# Nanobody variants against a PhoU domain-containing protein

The target is a PhoU domain-containing protein from Sphingomonadales, possibly a single domain of the full protein. Its site is mostly helical, with a short stretch of loop.

Target sequence: MDILEKQTAELCRAIADEIRQVSLLVEELAKVLVDDEEVALKHIHRLQAFDLVIQRAGESARVLDHLAAGVHTHQAIDAVCLEALQDRLRAATQLN

Starting nanobody: QVQLVETGGGLVQPGGSLRLSCAASGFIFFLSIMGWARQVPGKGLEWVSRIDLDGGTDYQDSVKGRFTISRDNAKSTVYLQMNSLKPEDTAVYYCAKVAQDAPDAIFLWGQGTQVTVSS

Predicted structure:
Amino acid sequence: MDILEKQTAELCRAIADEIRQVSLLVEELAKVLVDDEEVALKHIHRLQAFDLVIQRAGESARVLDHLAAGVHTHQAIDAVCLEALQDRLRAATQLN
Amino acid sequence: QVQLVETGGGLVQPGGSLRLSCAASGFIFFLSIMGWARQVPGKGLEWVSRIDLDGGTDYQDSVKGRFTISRDNAKSTVYLQMNSLKPEDTAVYYCAKVAQDAPDAIFLWGQGTQVTVSS
């Protein structure tokens, strides 16, 4: 593995770590909001978006982890369980 | 640490009842779609029941009227009350967090608890 491949793998790991940190911050905010009974009752459907954001972030970070570990692109994308994310990643990489 | 821990499995006679519990931690339980899936011997994994954020439920046809899913958001716990159990209900039962945009996909699942319905 050449120097460029090693640098790319390390960058993928670093970006995955950044995504996980953003997800932790979003989760902390969501916890504060759902602990407010009035906010939760009035806005439960909007608050549902927090769980989708966290799931999308986690799946995206996992793809980057797989790529950093040398997993082939199509295999890393095939492991994604969120259908809309998987479709977008396949379209972006032109996998048919 | 994200975890789902199932309890309440065991051996029961046909016609009997069991109540499964699933303790969830490490994610925002209140906002999650939760469910139960089972692995029947010699067959693949199949969905049993789902419960959404506002308490709406869905059941596999073969368990409707016999099984009841419920949730306690204060305890971050999902339950499956199984009544009128049949030998064909024998399986490993898994608590599951559902993928938000793919209702047939499991995002996270536990280690499972064995349910055996036998004379």

All structures and outcomes here are computed predictions, and none has been measured in the laboratory. Numbering is sequential along each chain and follows no antibody scheme.

In the starting design, binder CDR1 residues I28, F30 and L31 cover target E27, V34, A40, I44 and L47, while CDR2 residue L53 rests on target I44 and Q48. CDR3 meets the polar surface around target D51 and Q55 and extends to target C81 through A84. Every replacement is in the binder and is compared with the current lead, initially the starting design.

## The flanks of the site

Trial 1, D101->Y, is predicted to weaken binding. The CDR3 aspartate lies against target L82 and hydrogen-bonds to the backbone of target E83 and A84. The variant has no reliable pose, but a bulky ring is probably a poor substitute for a compact hydrogen-bond acceptor.

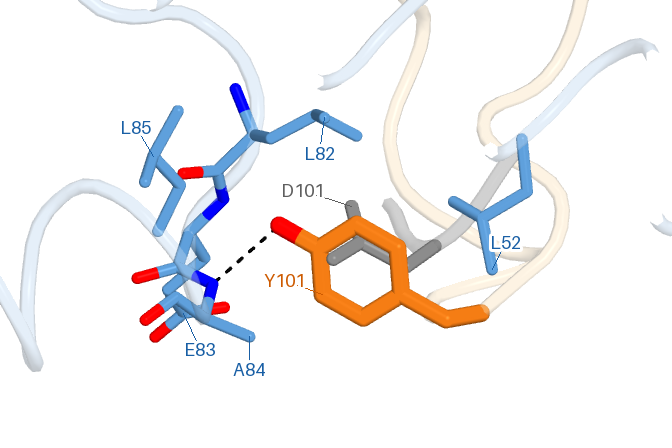
D101->Y near target L82, E83 and A84, with the old side chain gray, the new one orange and target residues blue. Each close-up shows one of several predicted models, with close polar atoms joined by dashes; some don't hold up in repeat predictions, and the text doesn't count them.

Trial 2 makes I28->N and leaves predicted binding about the same. The CDR1 isoleucine touches target E27, whereas the asparagine cannot be placed with confidence, so the contacts do not explain the tie. The current lead keeps I28.

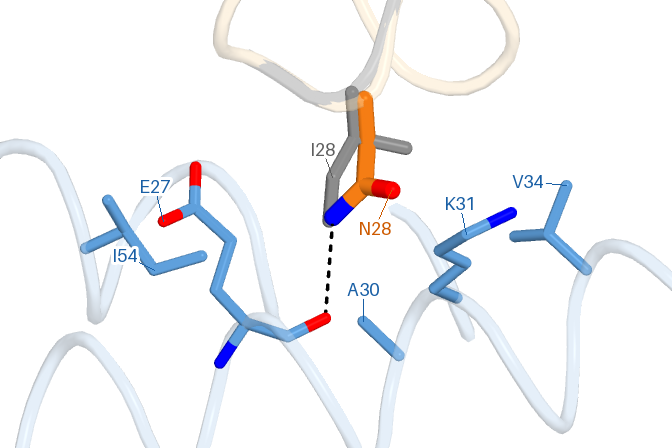
I28->N beside target E27, A30 and K31.

In trial 3, L53->V is predicted to strengthen binding, and the variant becomes the current lead. Both side chains sit against target I44 and Q48. Binder D54 gains contact with target H45, while binder Q100 loses its hydrogen bond to target Q48. The shorter valine may let CDR2 settle closer to the helix.

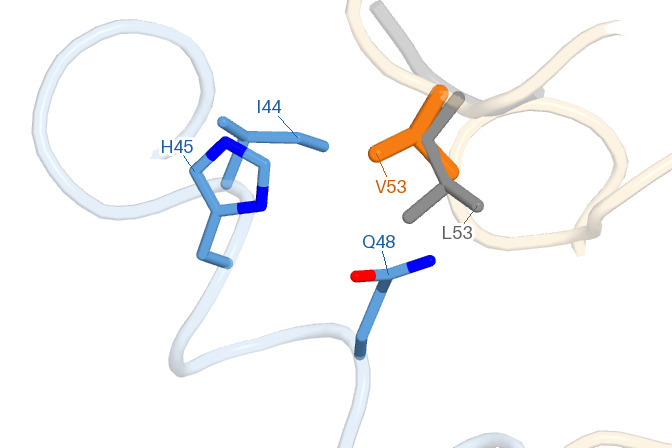
L53->V with target I44, H45 and Q48.

## CDR3 and CDR2 along the Q48–Q55 helix

Trial 4 combines Q100->T, D101->V and A102->K, which together are predicted to weaken binding. In the current lead, Q100 engages target L52 and Q55, D101 bonds to the backbone of target E83 and A84, and A102 grazes target E83. The variant's pose is uncertain. Valine's side chain cannot hydrogen-bond, which may contribute, but no replacement is isolated.

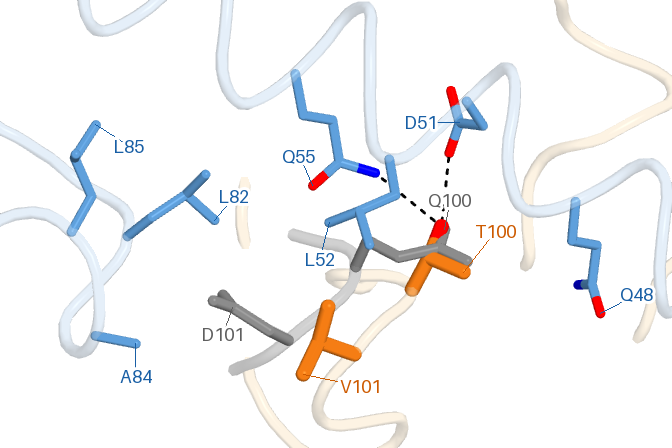
Q100->T and D101->V among target Q48, D51, Q55, L82 and A84.

Trial 5 introduces F27->L, V53->Y and F107->L, and is predicted to weaken binding greatly. Beforehand, binder F27 only brushes target E27, V53 meets target I44 and Q48, and F107 spans target Q55, E59 and C81. No dependable pose emerges afterwards. Crowding in CDR2 and loss of the broad CDR3 ring are both possible causes.

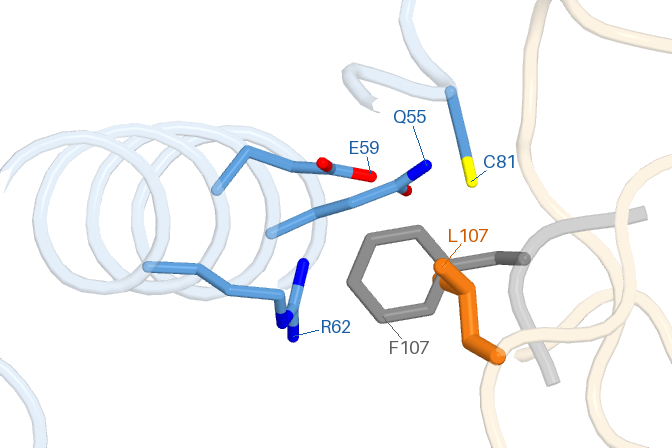
F107->L facing target Q55, E59, R62 and C81.

V98->F, in trial 6, is predicted to strengthen binding and is carried forward. The CDR3 valine has only marginal contact with target Q55 in the current lead, whereas phenylalanine makes a backbone hydrogen bond to it. Binder Q100 also regains its packing and hydrogen bond with target Q48. Since the ring makes no evident target contact, it may act by shaping the loop.

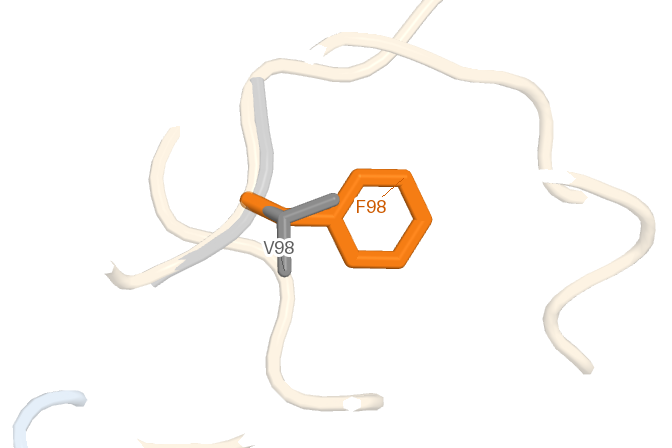
V98->F, with no target residue near enough to be drawn.

Trial 7, V53->N, is predicted to weaken binding. Asparagine reaches the same target residues, I44 and Q48, so the difference probably lies in chemistry: a polar amide is a poorer partner for isoleucine and is costly to remove from water. V53 stays.

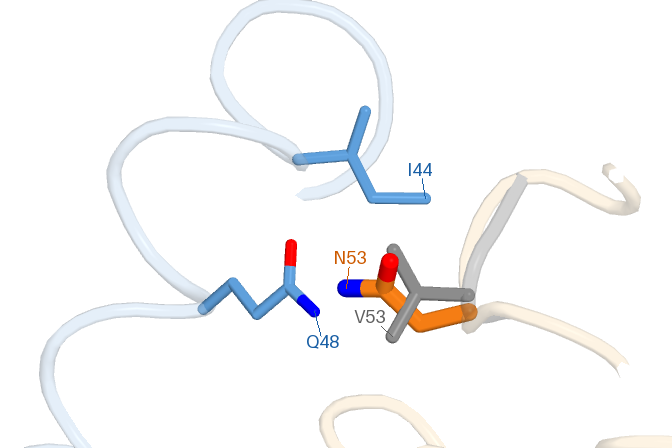
V53->N against target I44 and Q48.

## CDR3 at the C81–L82 loop

In trial 8, D101->F is predicted to weaken binding sharply. The aspartate contacts target L82 in the current lead, and the variant cannot be positioned reliably. Along with the tyrosine result, this suggests that a large aromatic group fits poorly here, despite the neighbouring leucine.

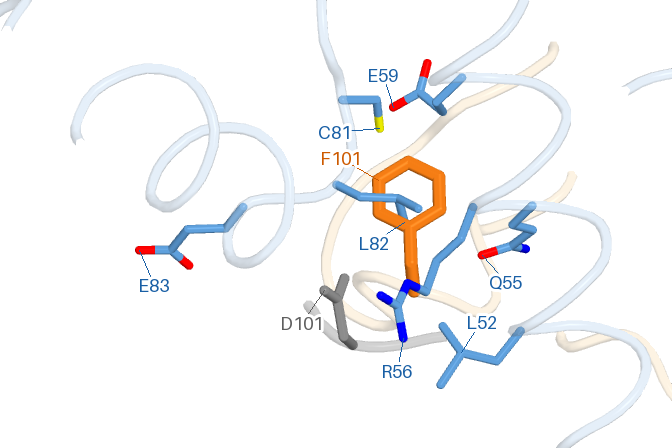
D101->F, overlaid on the earlier design's pose, near target Q55, L82 and E83.

Trial 9 makes A99->D, which is predicted to weaken binding by a large margin. Alanine lightly touches target Q55, C81 and L82, while the aspartate's placement is unresolved. A larger, charged group may be hard to accommodate between the helix and the loop.

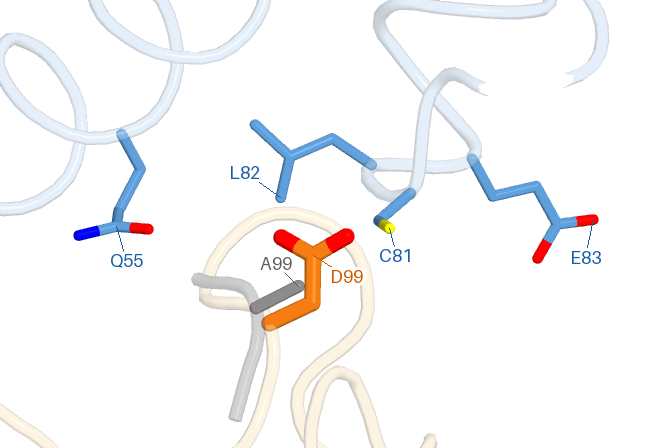
A99->D beside target Q55, C81, L82 and E83.

## CDR1 and CDR3 across the helical face

Trial 10, I33->L, is predicted to weaken binding severely. This CDR1 isoleucine makes only glancing contact with target Q48, and the variant lacks a credible pose. The contacts do not account for so large an effect, though the altered branching might disturb the nanobody's own packing.

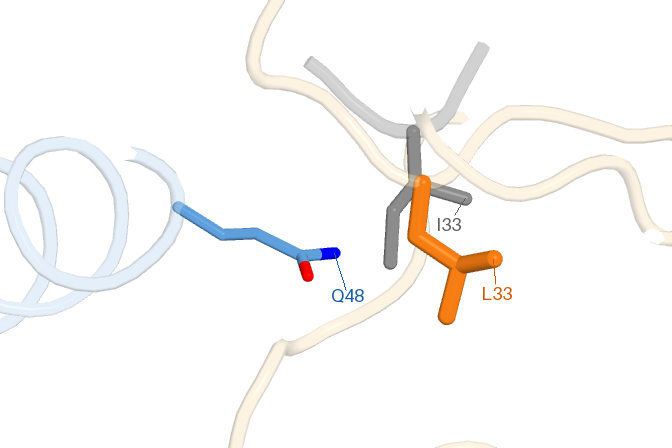
I33->L next to target Q48.

Trial 11 joins F30->L, A105->G and I106->V. The set is predicted to strengthen binding greatly, and all three enter the current lead. Binder L30 keeps the hydrophobic contacts with target V34 and I44 but gives up target A40. In CDR3, position 105 loses its faint contact with target C81, position 106 retains its own, and D101 regains a hydrogen bond to the backbone of target E83. A better CDR1 fit or an adjusted CDR3 could be responsible, and the trial cannot separate them.

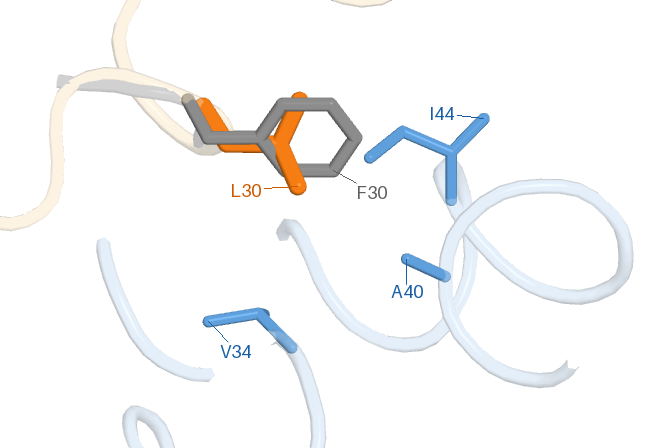
F30->L with target V34, A40 and I44.

With F98->N, trial 12 is predicted to weaken binding substantially. The backbone hydrogen bond to target Q55 survives, but binder D101 loses its bond to the backbone of target E83. As with the comparison to valine, this suggests that phenylalanine supports neighbouring CDR3 contacts indirectly.

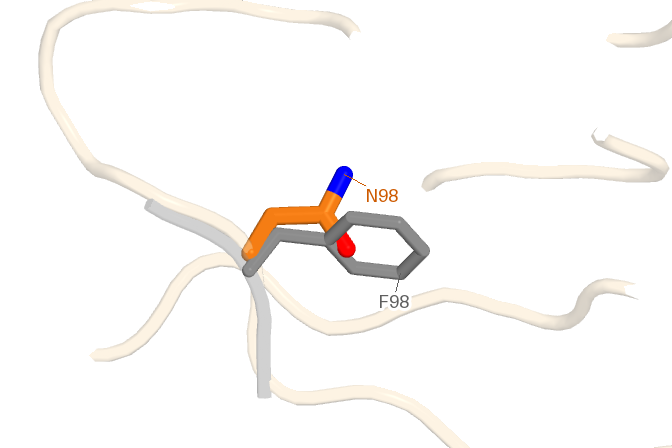
F98->N, with no target residue within drawing range.

Trial 13 brings together V53->I, A99->P and Q100->F, and a large weakening of binding is predicted. Binder I53 adds contact with target H45, and P99 remains as lightly engaged as alanine. F100 keeps the backbone bond to target Q55 but lacks glutamine's hydrogen bonds to target Q48 and D51. Binder D54 and F98 also lose their bonds to target H45 and Q55, respectively, although binder L31 gains contact with target I44 and Q48. The added packing apparently fails to repay the lost polar interactions.

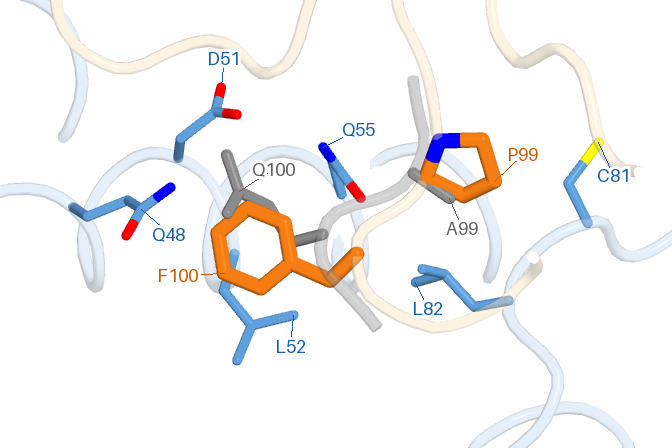
Q100->F and A99->P among target Q48, D51, L52, Q55 and L82.

In trial 14, D101->P, V106->F and F107->E are jointly predicted to weaken binding greatly. In the current lead, D101 holds the backbone of target E83 and A84, V106 skims target C81, and F107 lies on target Q55 and E59. The new arrangement is uncertain. Proline removes the carboxylate and glutamate could repel target E59, but neither can be blamed alone.

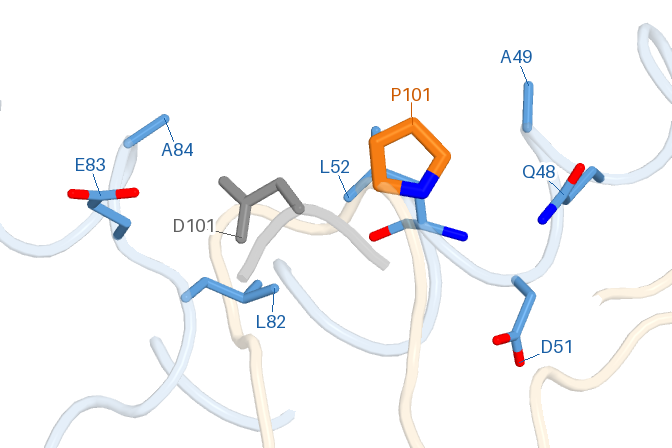
D101->P, overlaid on the earlier design's pose, near target L52, L82, E83 and A84.

Trial 15 applies I28->Y, L30->W and A99->I, a combination predicted to weaken binding severely. Binder I28 covers target E27, A30 and K31, binder L30 meets target V34 and I44, and A99 grazes target Q55, C81 and L82. The variant yields no trustworthy pose. Every replacement adds bulk, so crowding is plausible.

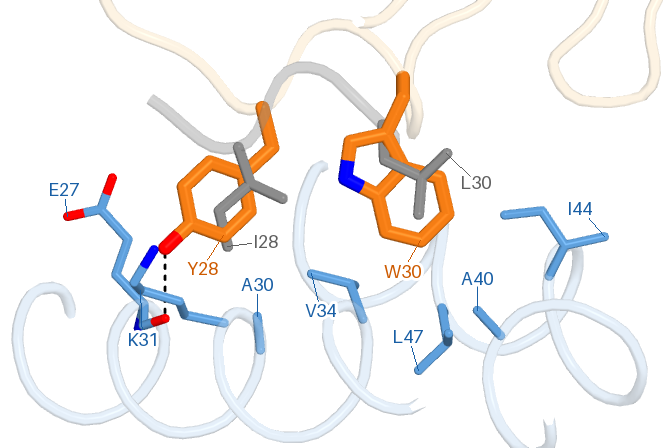
I28->Y and L30->W facing target E27, K31, V34 and I44.

S32->N, in trial 16, is predicted to weaken binding sharply. The CDR1 serine sits at the edge of contact with target D51, and the asparagine cannot be located reliably. There may be too little room for the larger amide.

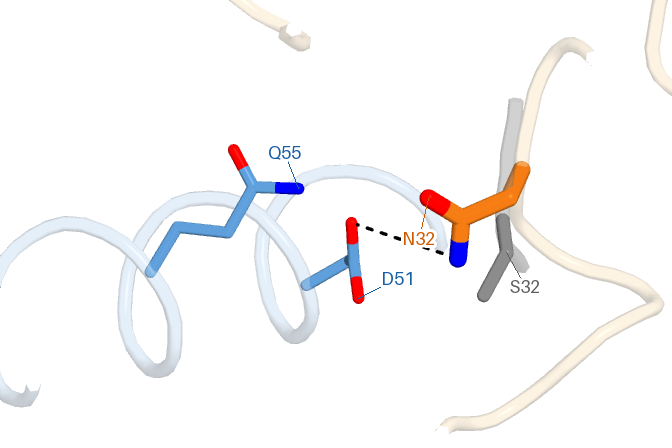
S32->N near target D51 and Q55.

## The whole interface

The best design is that of trial 11, which carries F30->L, L53->V, V98->F, A105->G and I106->V and is predicted to bind far more strongly than the start.

Final nanobody: QVQLVETGGGLVQPGGSLRLSCAASGFIFLLSIMGWARQVPGKGLEWVSRIDVDGGTDYQDSVKGRFTISRDNAKSTVYLQMNSLKPEDTAVYYCAKFAQDAPDGVFLWGQGTQVTVSS

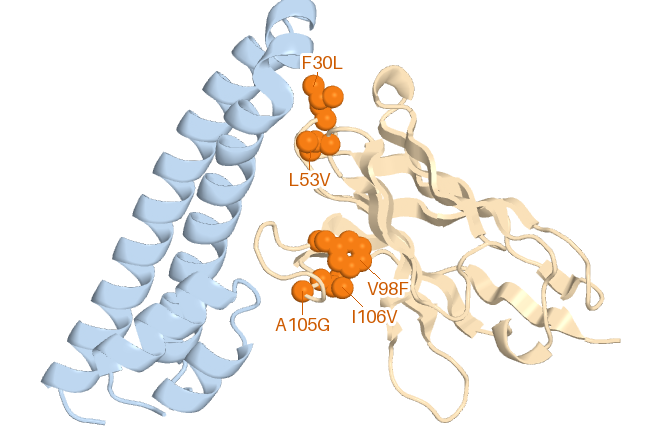
The final complex, with the target pale blue, the binder pale orange and side chains that differ from the start as orange spheres.

The predictions favor a polar centre flanked by nonpolar packing. At the centre, binder K97 forms a salt bridge with target D51, and binder Q100 hydrogen-bonds to target Q48, D51 and Q55. Binder D101 supplies a small acceptor for the backbone of target E83 and A84. Binder D52 and D54 bond to target Q48 and H45, though they, like K97, are never varied.

On the flanks, the favored binder residues are moderately sized aliphatics, L30, L31 and V53, over target V34, I44 and L47, with F107 across target Q55 and E59. Phenylalanine is preferred at binder position 98, probably for loop support, while position 28 tolerates asparagine.

The predictions disfavor aromatic rings at binder position 101, asparagine at 53 or 98, and combinations that trade central hydrogen bonds for bulk. They also favor keeping binder S32, I33 and A99, where even modest replacements are costly despite scant contact with the target.